# Side-chain recognition between a minibinder and an HTH cro/C1-type domain protein

The target is an HTH cro/C1-type domain-containing protein, and the binder is a 71-residue design with three helices.

Target sequence: MDIQIIERDGEPEYAVLPWAQYQALLSAAGLTEQPPHAAATSQAAPPAQNLPGLDQLRSLREGKGIAIEALARKVGISPSYLALIESGERQPDAAIRRSLAWELTVPGWREQS

Starting binder sequence: SPEEEAEELYQIVFILIQLAKKASRRTARQLYKIAIRIVRYYLRNYKFSPRDRRILRRILRYLRRELRAHQ

The predicted pose of the binder on its target:
């Protein structure tokens, strides 16, 4: 997910983020009052156009210089299972996908049919 | 549902971290404080799988380290 930050004199002035994420931010921060215009904005997931696919997992890991054993340890799975994920032979569950996203510094993974 | 809350929280925290990385020191400090508060709120108010609790605790540790670095 690409985040646009518009700064003036080194200070952030504006940020562009999905409306649903904005509403979740307000709710979690204790600002549970509805935003001024909350109609239907939580309905549409933003387009996932900037998300990498799991078919790029190996390239992303290698590009960061992370050994498969090290990533597997951080995620809490075996290196053998991670290799199957990288090859496409196994599809990880959502929790494993989030752990991989965190370790590789990506916003998430593109859904594959 | 636990999966929806986990995904929502991850996206919020990821955005806040990216904003903080591009912000001034003072603004980044506030964003890290907000992110920590949000993660703690979700951990207190929603149930997560063991894997998601693990990564959320790793995220929380990262955020606290960054906040200290921006003091």
């Amino acid at each position: 997910m690409d985040i646009q930050i518009i700064e003036r004199d080194g200070e952030p002035e504006y940020a562009v983020l999905p409306w649903a994420q904005y509403q979740a931010l307000l709710s979690a921060a204790g600002l549970t009052e509805q935003p001024p215009h909350a109609a239907a904005t939580s309905q549409a997931a933003p387009p996932a156009q900037n998300l990498p696919g799991l078919d790029q997992l190996r390239s992303l890991r290698e590009g960061k210089g992370i050994a498969i054993e090290a990533l597997a340890r951080k995620v809490g799975i075996s290196p053998s299972y991670l290799a199957l994920i990288e090859s496409g032979e196994r599809q990880p569950d959502a929790a494993i996908r989030r752990s991989l996203a965190w370790e590789l510094t990506v916003p998430g993974w593109r859904e594959q049919s | 549902s636990p999966e929806e809350e986990a995904e929502e929280l991850y996206q919020i925290v990821f955005i806040l971290i990216q904003l903080a990385k591009k912000a001034s020191r003072r603004t980044a400090r506030q964003l890290y404080k907000i992110a920590i508060r949000i993660v703690r709120y979700y951990l207190r108010n929603y149930k997560f799988s063991p894997r998601d609790r693990r990564i959320l605790r790793r995220i929380l540790r990262y955020l606290r380290r960054e906040l200290r670095a921006h003091q």

The binder's first and third helices flank target W102, touching it with Y10, I17, I55, I59 and Y62. Binder E3, E7 and D52 form salt bridges with target R98, while binder R51 and R54 hydrogen-bond to the target backbone between R73 and G76. The first and second helices also meet a patch around target A24, L25 and A28.

All structures here are computed, and each mutant's effect is inferred from a model's rating of the interface rather than measured. Each mutant is built on and compared with the working design, the best so far. Mutations always refer to the binder.

(1) Y10F and I59M alter two neighbors of target W102. Y10 also touches target A101 and P107 and hydrogen-bonds to the backbone of A101, W102 and V106. Predicted affinity falls sharply, and the starting design is kept. F10 preserves the ring contacts but has no hydroxyl for hydrogen bonding, M59 still meets W102, and the binder shifts. Either the missing bonds or the more flexible methionine could be costly in this arrangement.

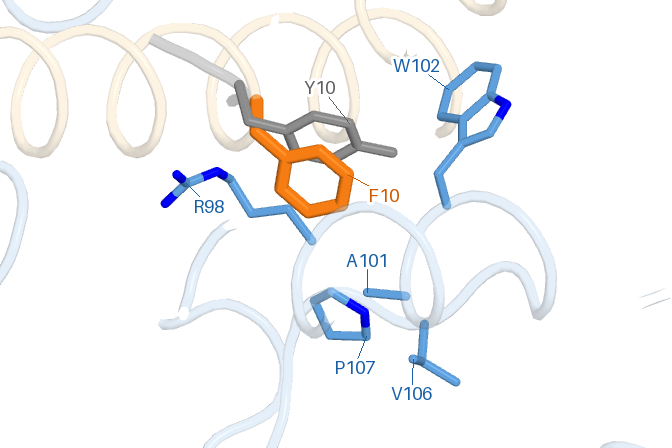
Y10F beside target R98, A101, W102, V106 and P107, with the old side chain gray, the new one orange and target residues blue. Here and below, any dashes link polar atoms that lie close in one sampled model; the discussion ignores those that don't recur across predictions.

(2) E3S and R51F remove two charges. E3 pairs with target R98, while R51 bonds to the backbone of target V75 and G76 and lies against A95 and I96. The ranking is about the same, so neither is adopted. In a shifted pose, S3 hydrogen-bonds to R98 and F51 rests on target G76, I77 and I96. These new contacts may roughly replace the old.

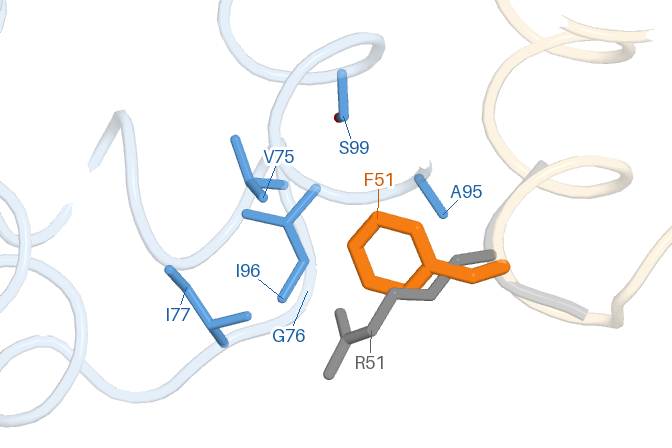
R51F near target V75, G76, I77, A95, I96 and S99.

(3) A6K, K22I and R51K change an alanine touching target R98, a lysine with no regular partner, and the arginine that bonds to target V75 and G76. The calculation strongly disfavors this mutant and cannot place it reliably. A lysine beside R98 could bring crowding and charge repulsion, though without a dependable structure this is conjecture.

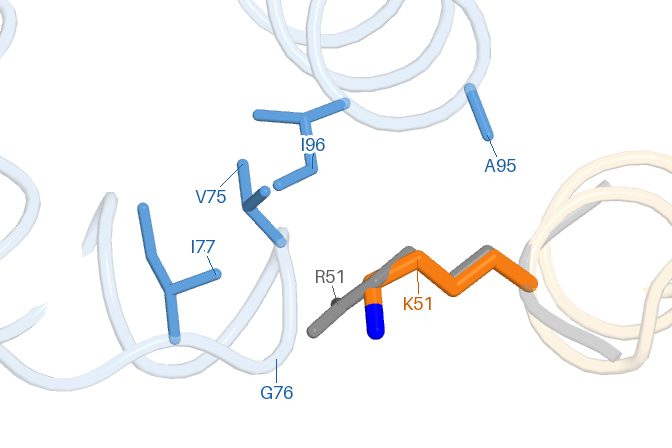
R51K overlaid on the earlier pose, near target V75, G76, I77, A95 and I96.

(4) R51F and I59M together replace the arginine at target V75 and G76 and an isoleucine against target W102. The mutant ranks worse. F51 finds a largely nonpolar bed that includes target V75, I77 and I96, and M59 keeps its contact, but binder I55 slips from W102 toward target R98. Since mutant 2 tolerates R51F, suspicion falls on methionine, although that mutant also carries E3S.

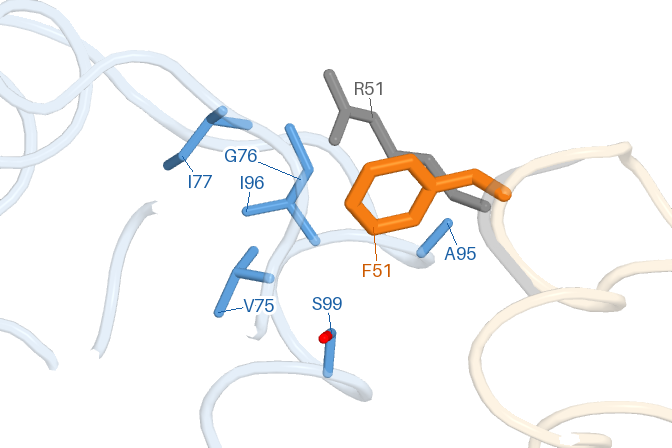
R51F among target V75, G76, I77, A95, I96 and S99.

(5) Y10F, R51F and I59M combine changes to both backbone-bonding residues already tested and to the isoleucine at target W102. Predicted affinity drops steeply. F10 and F51 make nonpolar contacts in place of hydrogen bonds, and the binder moves. Only Y10F separates this mutant from the less impaired mutant 4, so the tyrosine hydroxyl appears useful in this background.

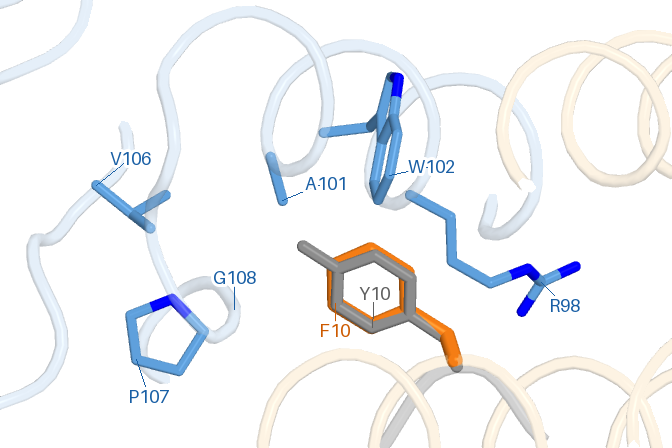
Y10F with target R98, A101, W102, V106, P107 and G108.

(6) A6V, F14Y and K22D enlarge the alanine at target R98, add a hydroxyl to the ring lying along target T105, V106 and P107, and reverse a charge outside the interface. The result ranks far worse. Y14 no longer reaches T105, and binder Y10 loses its bonds to target A101 and W102. Extra bulk at position 6 or 14 may push the first helix out of register.

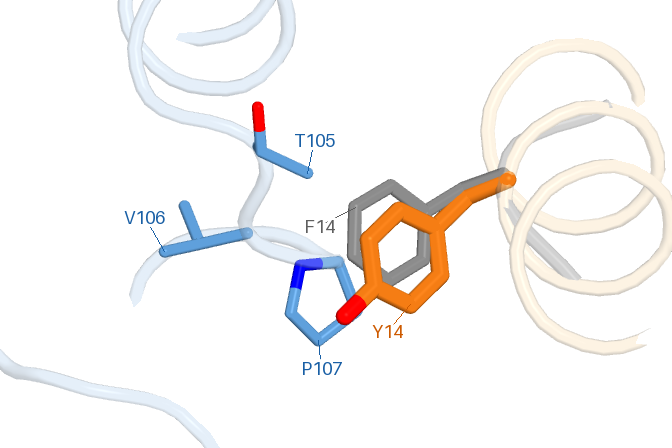
F14Y beside target T105, V106 and P107.

(7) F14L and L16F exchange side-chain types in the first helix, where F14 covers target T105 to P107 and L16 touches target L25. The exchange is heavily disfavored by the calculation. L14 retains only P107, F16 finds no lasting partner, and binder Y10 loses its bonds to target A101 and V106. Leucine may be too small to cover this loop as phenylalanine does, though L16F could share the blame.

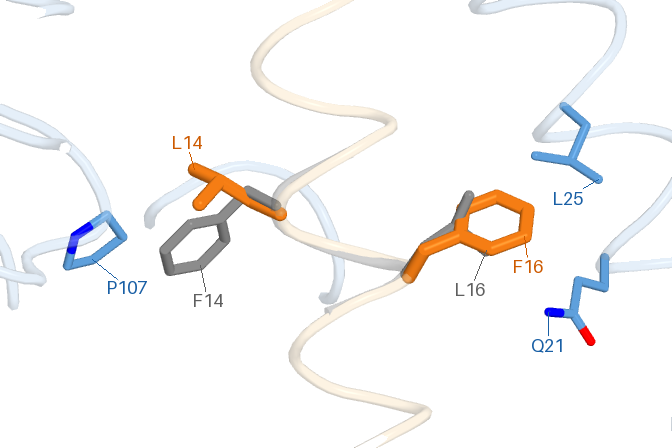
F14L and L16F with target Q21, L25 and P107.

(8) Y10E and I38V replace the ring beside target W102 and shorten an isoleucine that touches target L25 and A28. Predicted affinity falls a long way, and no trustworthy binding geometry emerges. Glutamate would put a negative charge among nonpolar groups and backbone carbonyls, a plausible cause that cannot be separated from I38V.

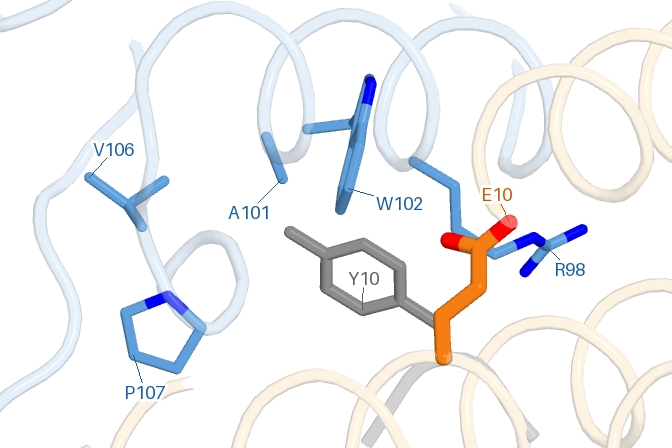
Y10E overlaid on the earlier pose, near target R98, A101, W102, V106 and P107.

(9) Y10R and Q11N change the same tyrosine, held between target A101, W102 and P107, and a neighbor with no consistent contact. This mutant also ranks much worse, and its placement is uncertain. Arginine can donate hydrogen bonds, but it is flexible and would bring positive charge near target R98. The site seems to prefer a neutral ring to either charge.

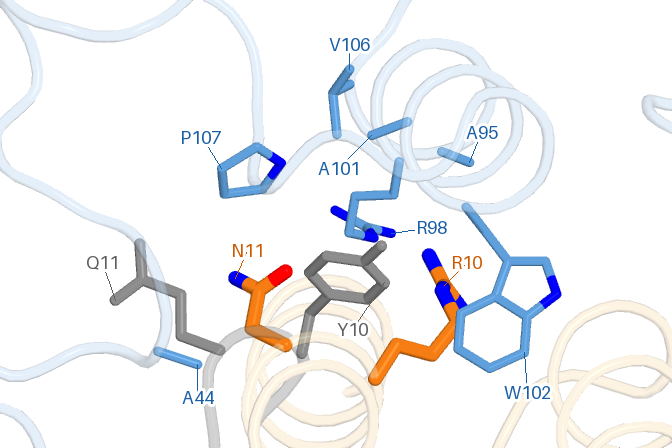
Y10R and Q11N with target A44, A95, R98, A101, W102, V106 and P107.

(10) L16V, Y41F and R54Y alter contacts with target L25, target A28 and the target backbone from R73 to V75, respectively. The calculation disfavors the combination. V16 loses its partner, F41 moves to target E13, and Y54 only grazes R73 and K74. Arginine suits the exposed carbonyls at a helix end, so its loss is a likely contributor.

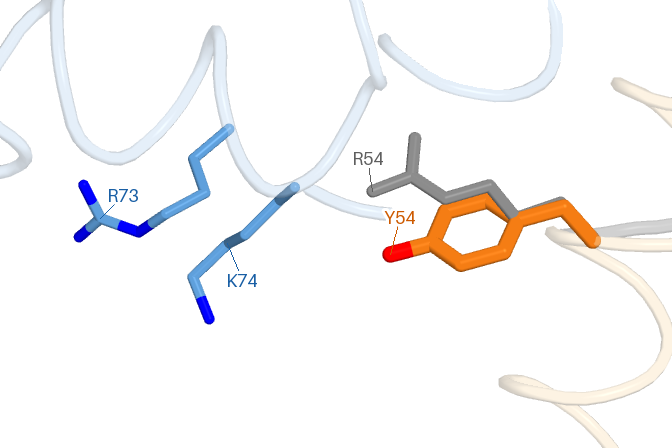
R54Y beside target R73 and K74.

(11) R58Q and I59F replace an arginine, which pairs with target E103 but lies near the like charge of K74, and the isoleucine against target W102. Predicted affinity falls markedly. Q58 makes only glancing contacts. F59 still touches W102, but binder I55 no longer does, and binder Y10 loses its bond to that residue. The lost salt bridge and crowding around the tryptophan are both plausible causes.

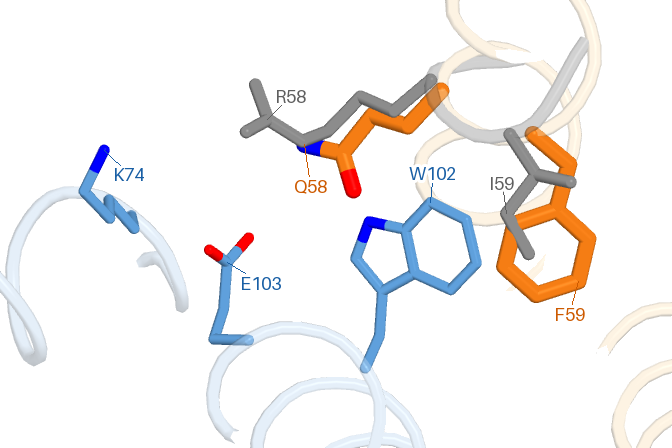
R58Q and I59F with target K74, W102 and E103.

(12) A6G and D52T act on either side of target R98, which A6 touches and D52 pairs with; D52 also meets target A95. The mutant ranks worse. Both new residues hydrogen-bond to R98, glycine through its backbone, while binder R54 loses its bond to target K74. Neutral bonds may not repay a lost salt bridge, and glycine tends to loosen helices.

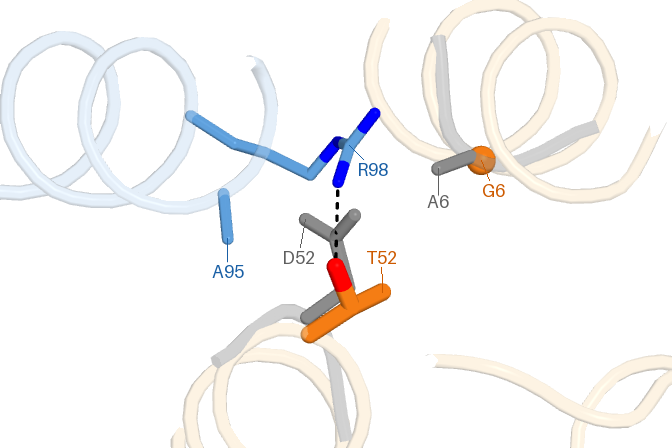
D52T and A6G near target A95 and R98.

(13) E3S and I38K replace a salt-bridge partner of target R98 and the isoleucine resting on target L25 and A28. Predicted affinity rises, and this mutant becomes the working design. The binder repositions, with S3 hydrogen-bonding to R98 through both side chain and backbone and K38 just brushing A28. Serine may allow a closer approach, or lysine may favor the new seating; the contacts do not settle which matters.

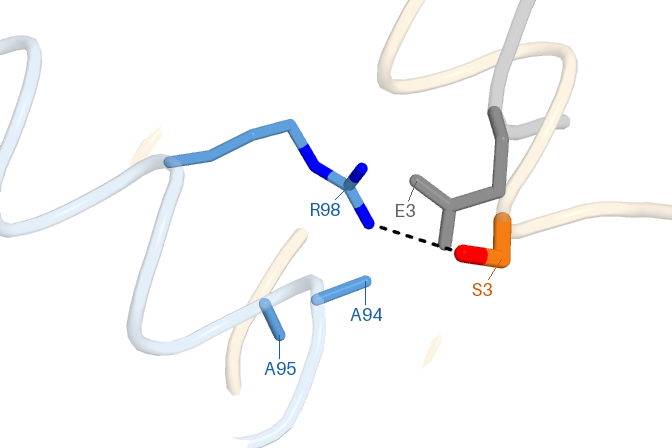
E3S near target A94, A95 and R98.

(14) P2A, Y10F and I55L change a proline outside the interface, the tyrosine bonded to target A101, W102 and V106, and an isoleucine touching target S99 and W102. The calculation favors this mutant, and all three mutations are carried forward. F10 stays against A101 and W102 without the hydrogen bonds, and L55 additionally reaches target R98. As the binder shifts, its S24 bonds to target D2 and its T27 to the backbone of target I3. These gains may offset the missing hydroxyl. Y10F is costly in mutant 5, so its effect seems to depend on the surrounding sequence.

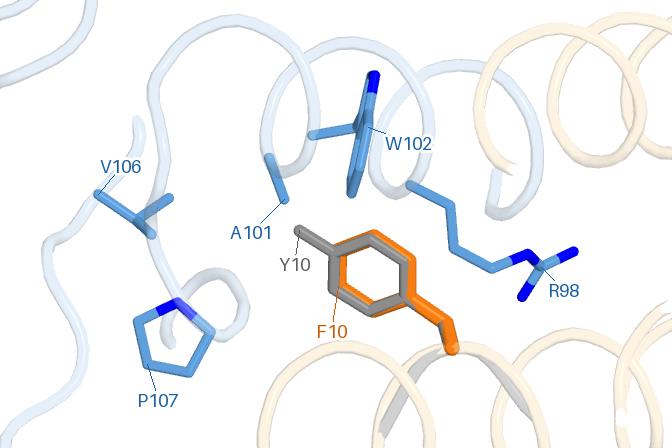
Y10F beside target R98, A101, W102, V106 and P107.

(15) I15T, I17V and R53H affect an isoleucine now touching target L25 and A29, another against target W102, and an arginine without a stable partner. Predicted affinity is essentially unchanged, and the working design stands. T15 disengages, V17 scarcely reaches W102, and the bonds to target D2 and I3 disappear, while binder R58 gains one to the backbone of target K74. The contacts do not explain why these losses cost so little.

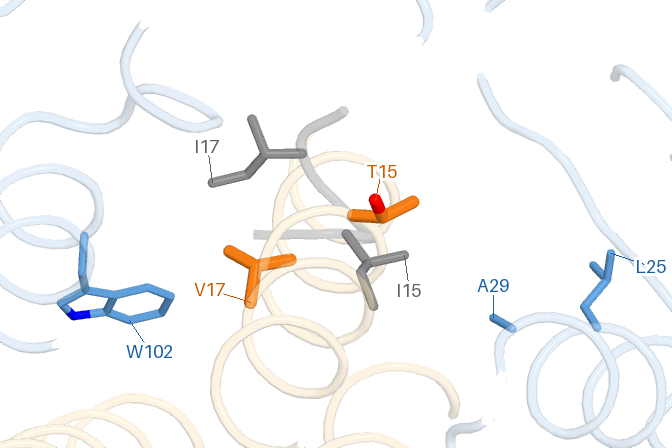
I15T and I17V with target L25, A29 and W102.

(16) F10Q, L55Q and R58Y replace two nonpolar neighbors of target W102 and the arginine that touches target K74 and pairs with E103. The ranking is far worse. Q10 bonds to the backbone of target R98 and Q55 to target S99, but both leave W102. Y58 meets the tryptophan and hydrogen-bonds to E103. These additions probably cannot make up for the lost nonpolar packing and salt bridge.

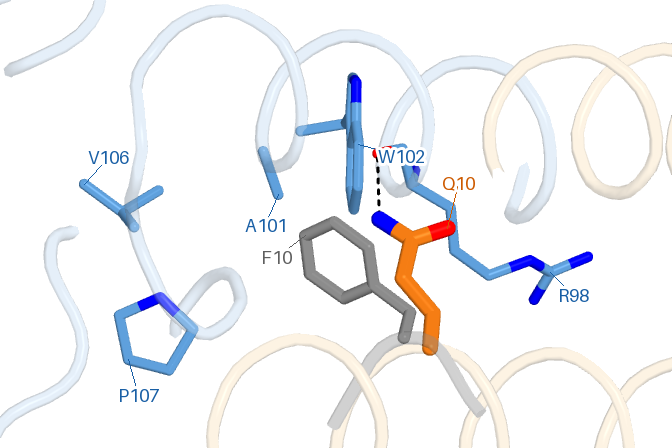
F10Q near target R98, A101, W102, V106 and P107.

(17) I15T and R29F change the isoleucine at target L25 and A29 and an arginine that makes no regular contact. The calculation shows no clear preference, so neither is kept. T15 lightly touches target L25 and A28, and F29 remains unengaged. Together with mutant 15, this suggests that position 15 contributes little.

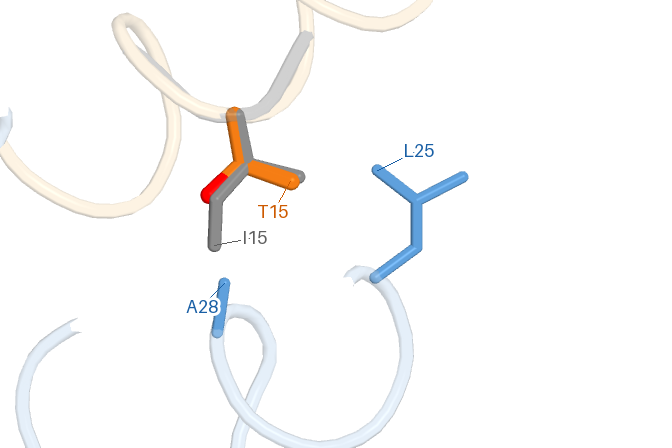
I15T beside target L25 and A28.

(18) R51D and Y62L reverse the charge of the arginine bonded to target V75 and G76 and remove a ring from beside target W102. Predicted affinity falls. L62 keeps its contact, but D51 gives up the backbone bonds and sits close to target D93. Repulsion between the aspartates is a reasonable explanation, although the smaller residue at 62 may contribute.

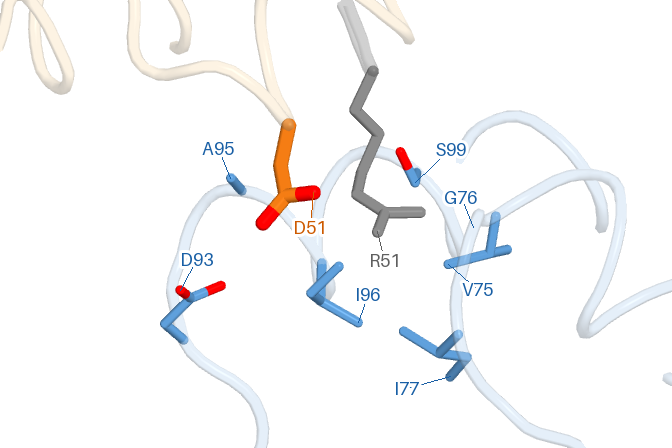
R51D with target V75, G76, I77, D93, A95, I96 and S99.

(19) E7Q, Q11V and R51L replace a salt bridge to target R98, a backbone bond to target P107, and the bonds to target V75 and G76. The mutant ranks about level with the working design and is not adopted. Q7 hydrogen-bonds to R98, V11 touches target A29, and L51 lies against target G76 and I96. As in mutant 2, nonpolar contact at position 51 appears to be a workable substitute.

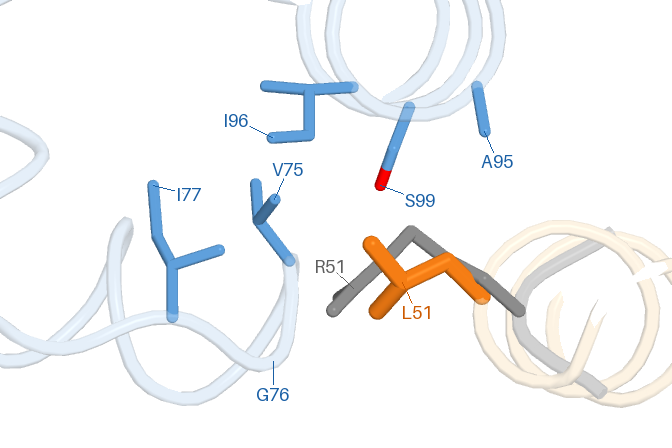
R51L with target V75, G76, I77, A95, I96 and S99.

The best design overall is mutant 14, carrying P2A, E3S, Y10F, I38K and I55L. It ranks far better than the start, and its interface is predicted with confidence.

Final binder sequence: SASEEAEELFQIVFILIQLAKKASRRTARQLYKIAIRKVRYYLRNYKFSPRDRRLLRRILRYLRRELRAHQ

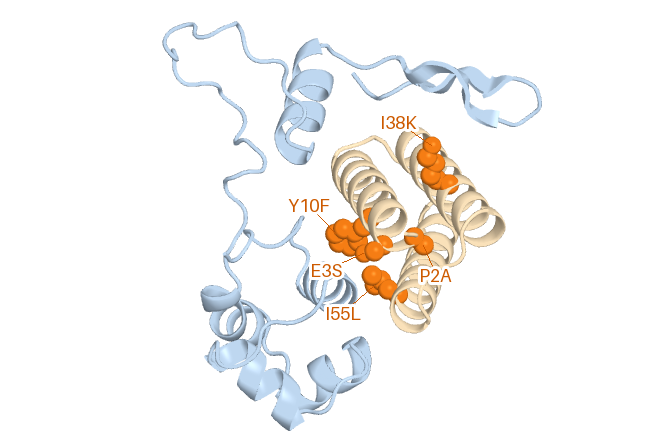
The final complex, with the target pale blue, the binder pale orange and side chains that differ from the start as orange spheres.

The predictions favor a binder that surrounds target W102 with nonpolar side chains: an aromatic ring at 10, leucine or isoleucine at 55, and isoleucine at 59, supported by I17 and Y62. Phenylalanine at 14 covers target T105 to P107. Around this core, they favor keeping binder D52 against target R98, R58 against target E103, and R54 against the target backbone from R73 to V75. Small residues at 3 and 6, serine and alanine, sit well beside R98.

The edges are more forgiving. Position 51 accepts arginine or a sizeable nonpolar residue, and position 15 tolerates threonine. Binder S24, T27, Q30 and I34 extend the final interface along the target's N-terminal segment, though none is tested by mutation.

The calculations argue against charged residues or glutamine at 10, methionine or phenylalanine at 59, extra bulk at 6, and an acid at 51 near target D93. Every mutant combines several mutations, so these preferences are inferences, and the mixed results with Y10F show how much they can depend on the rest of the binder.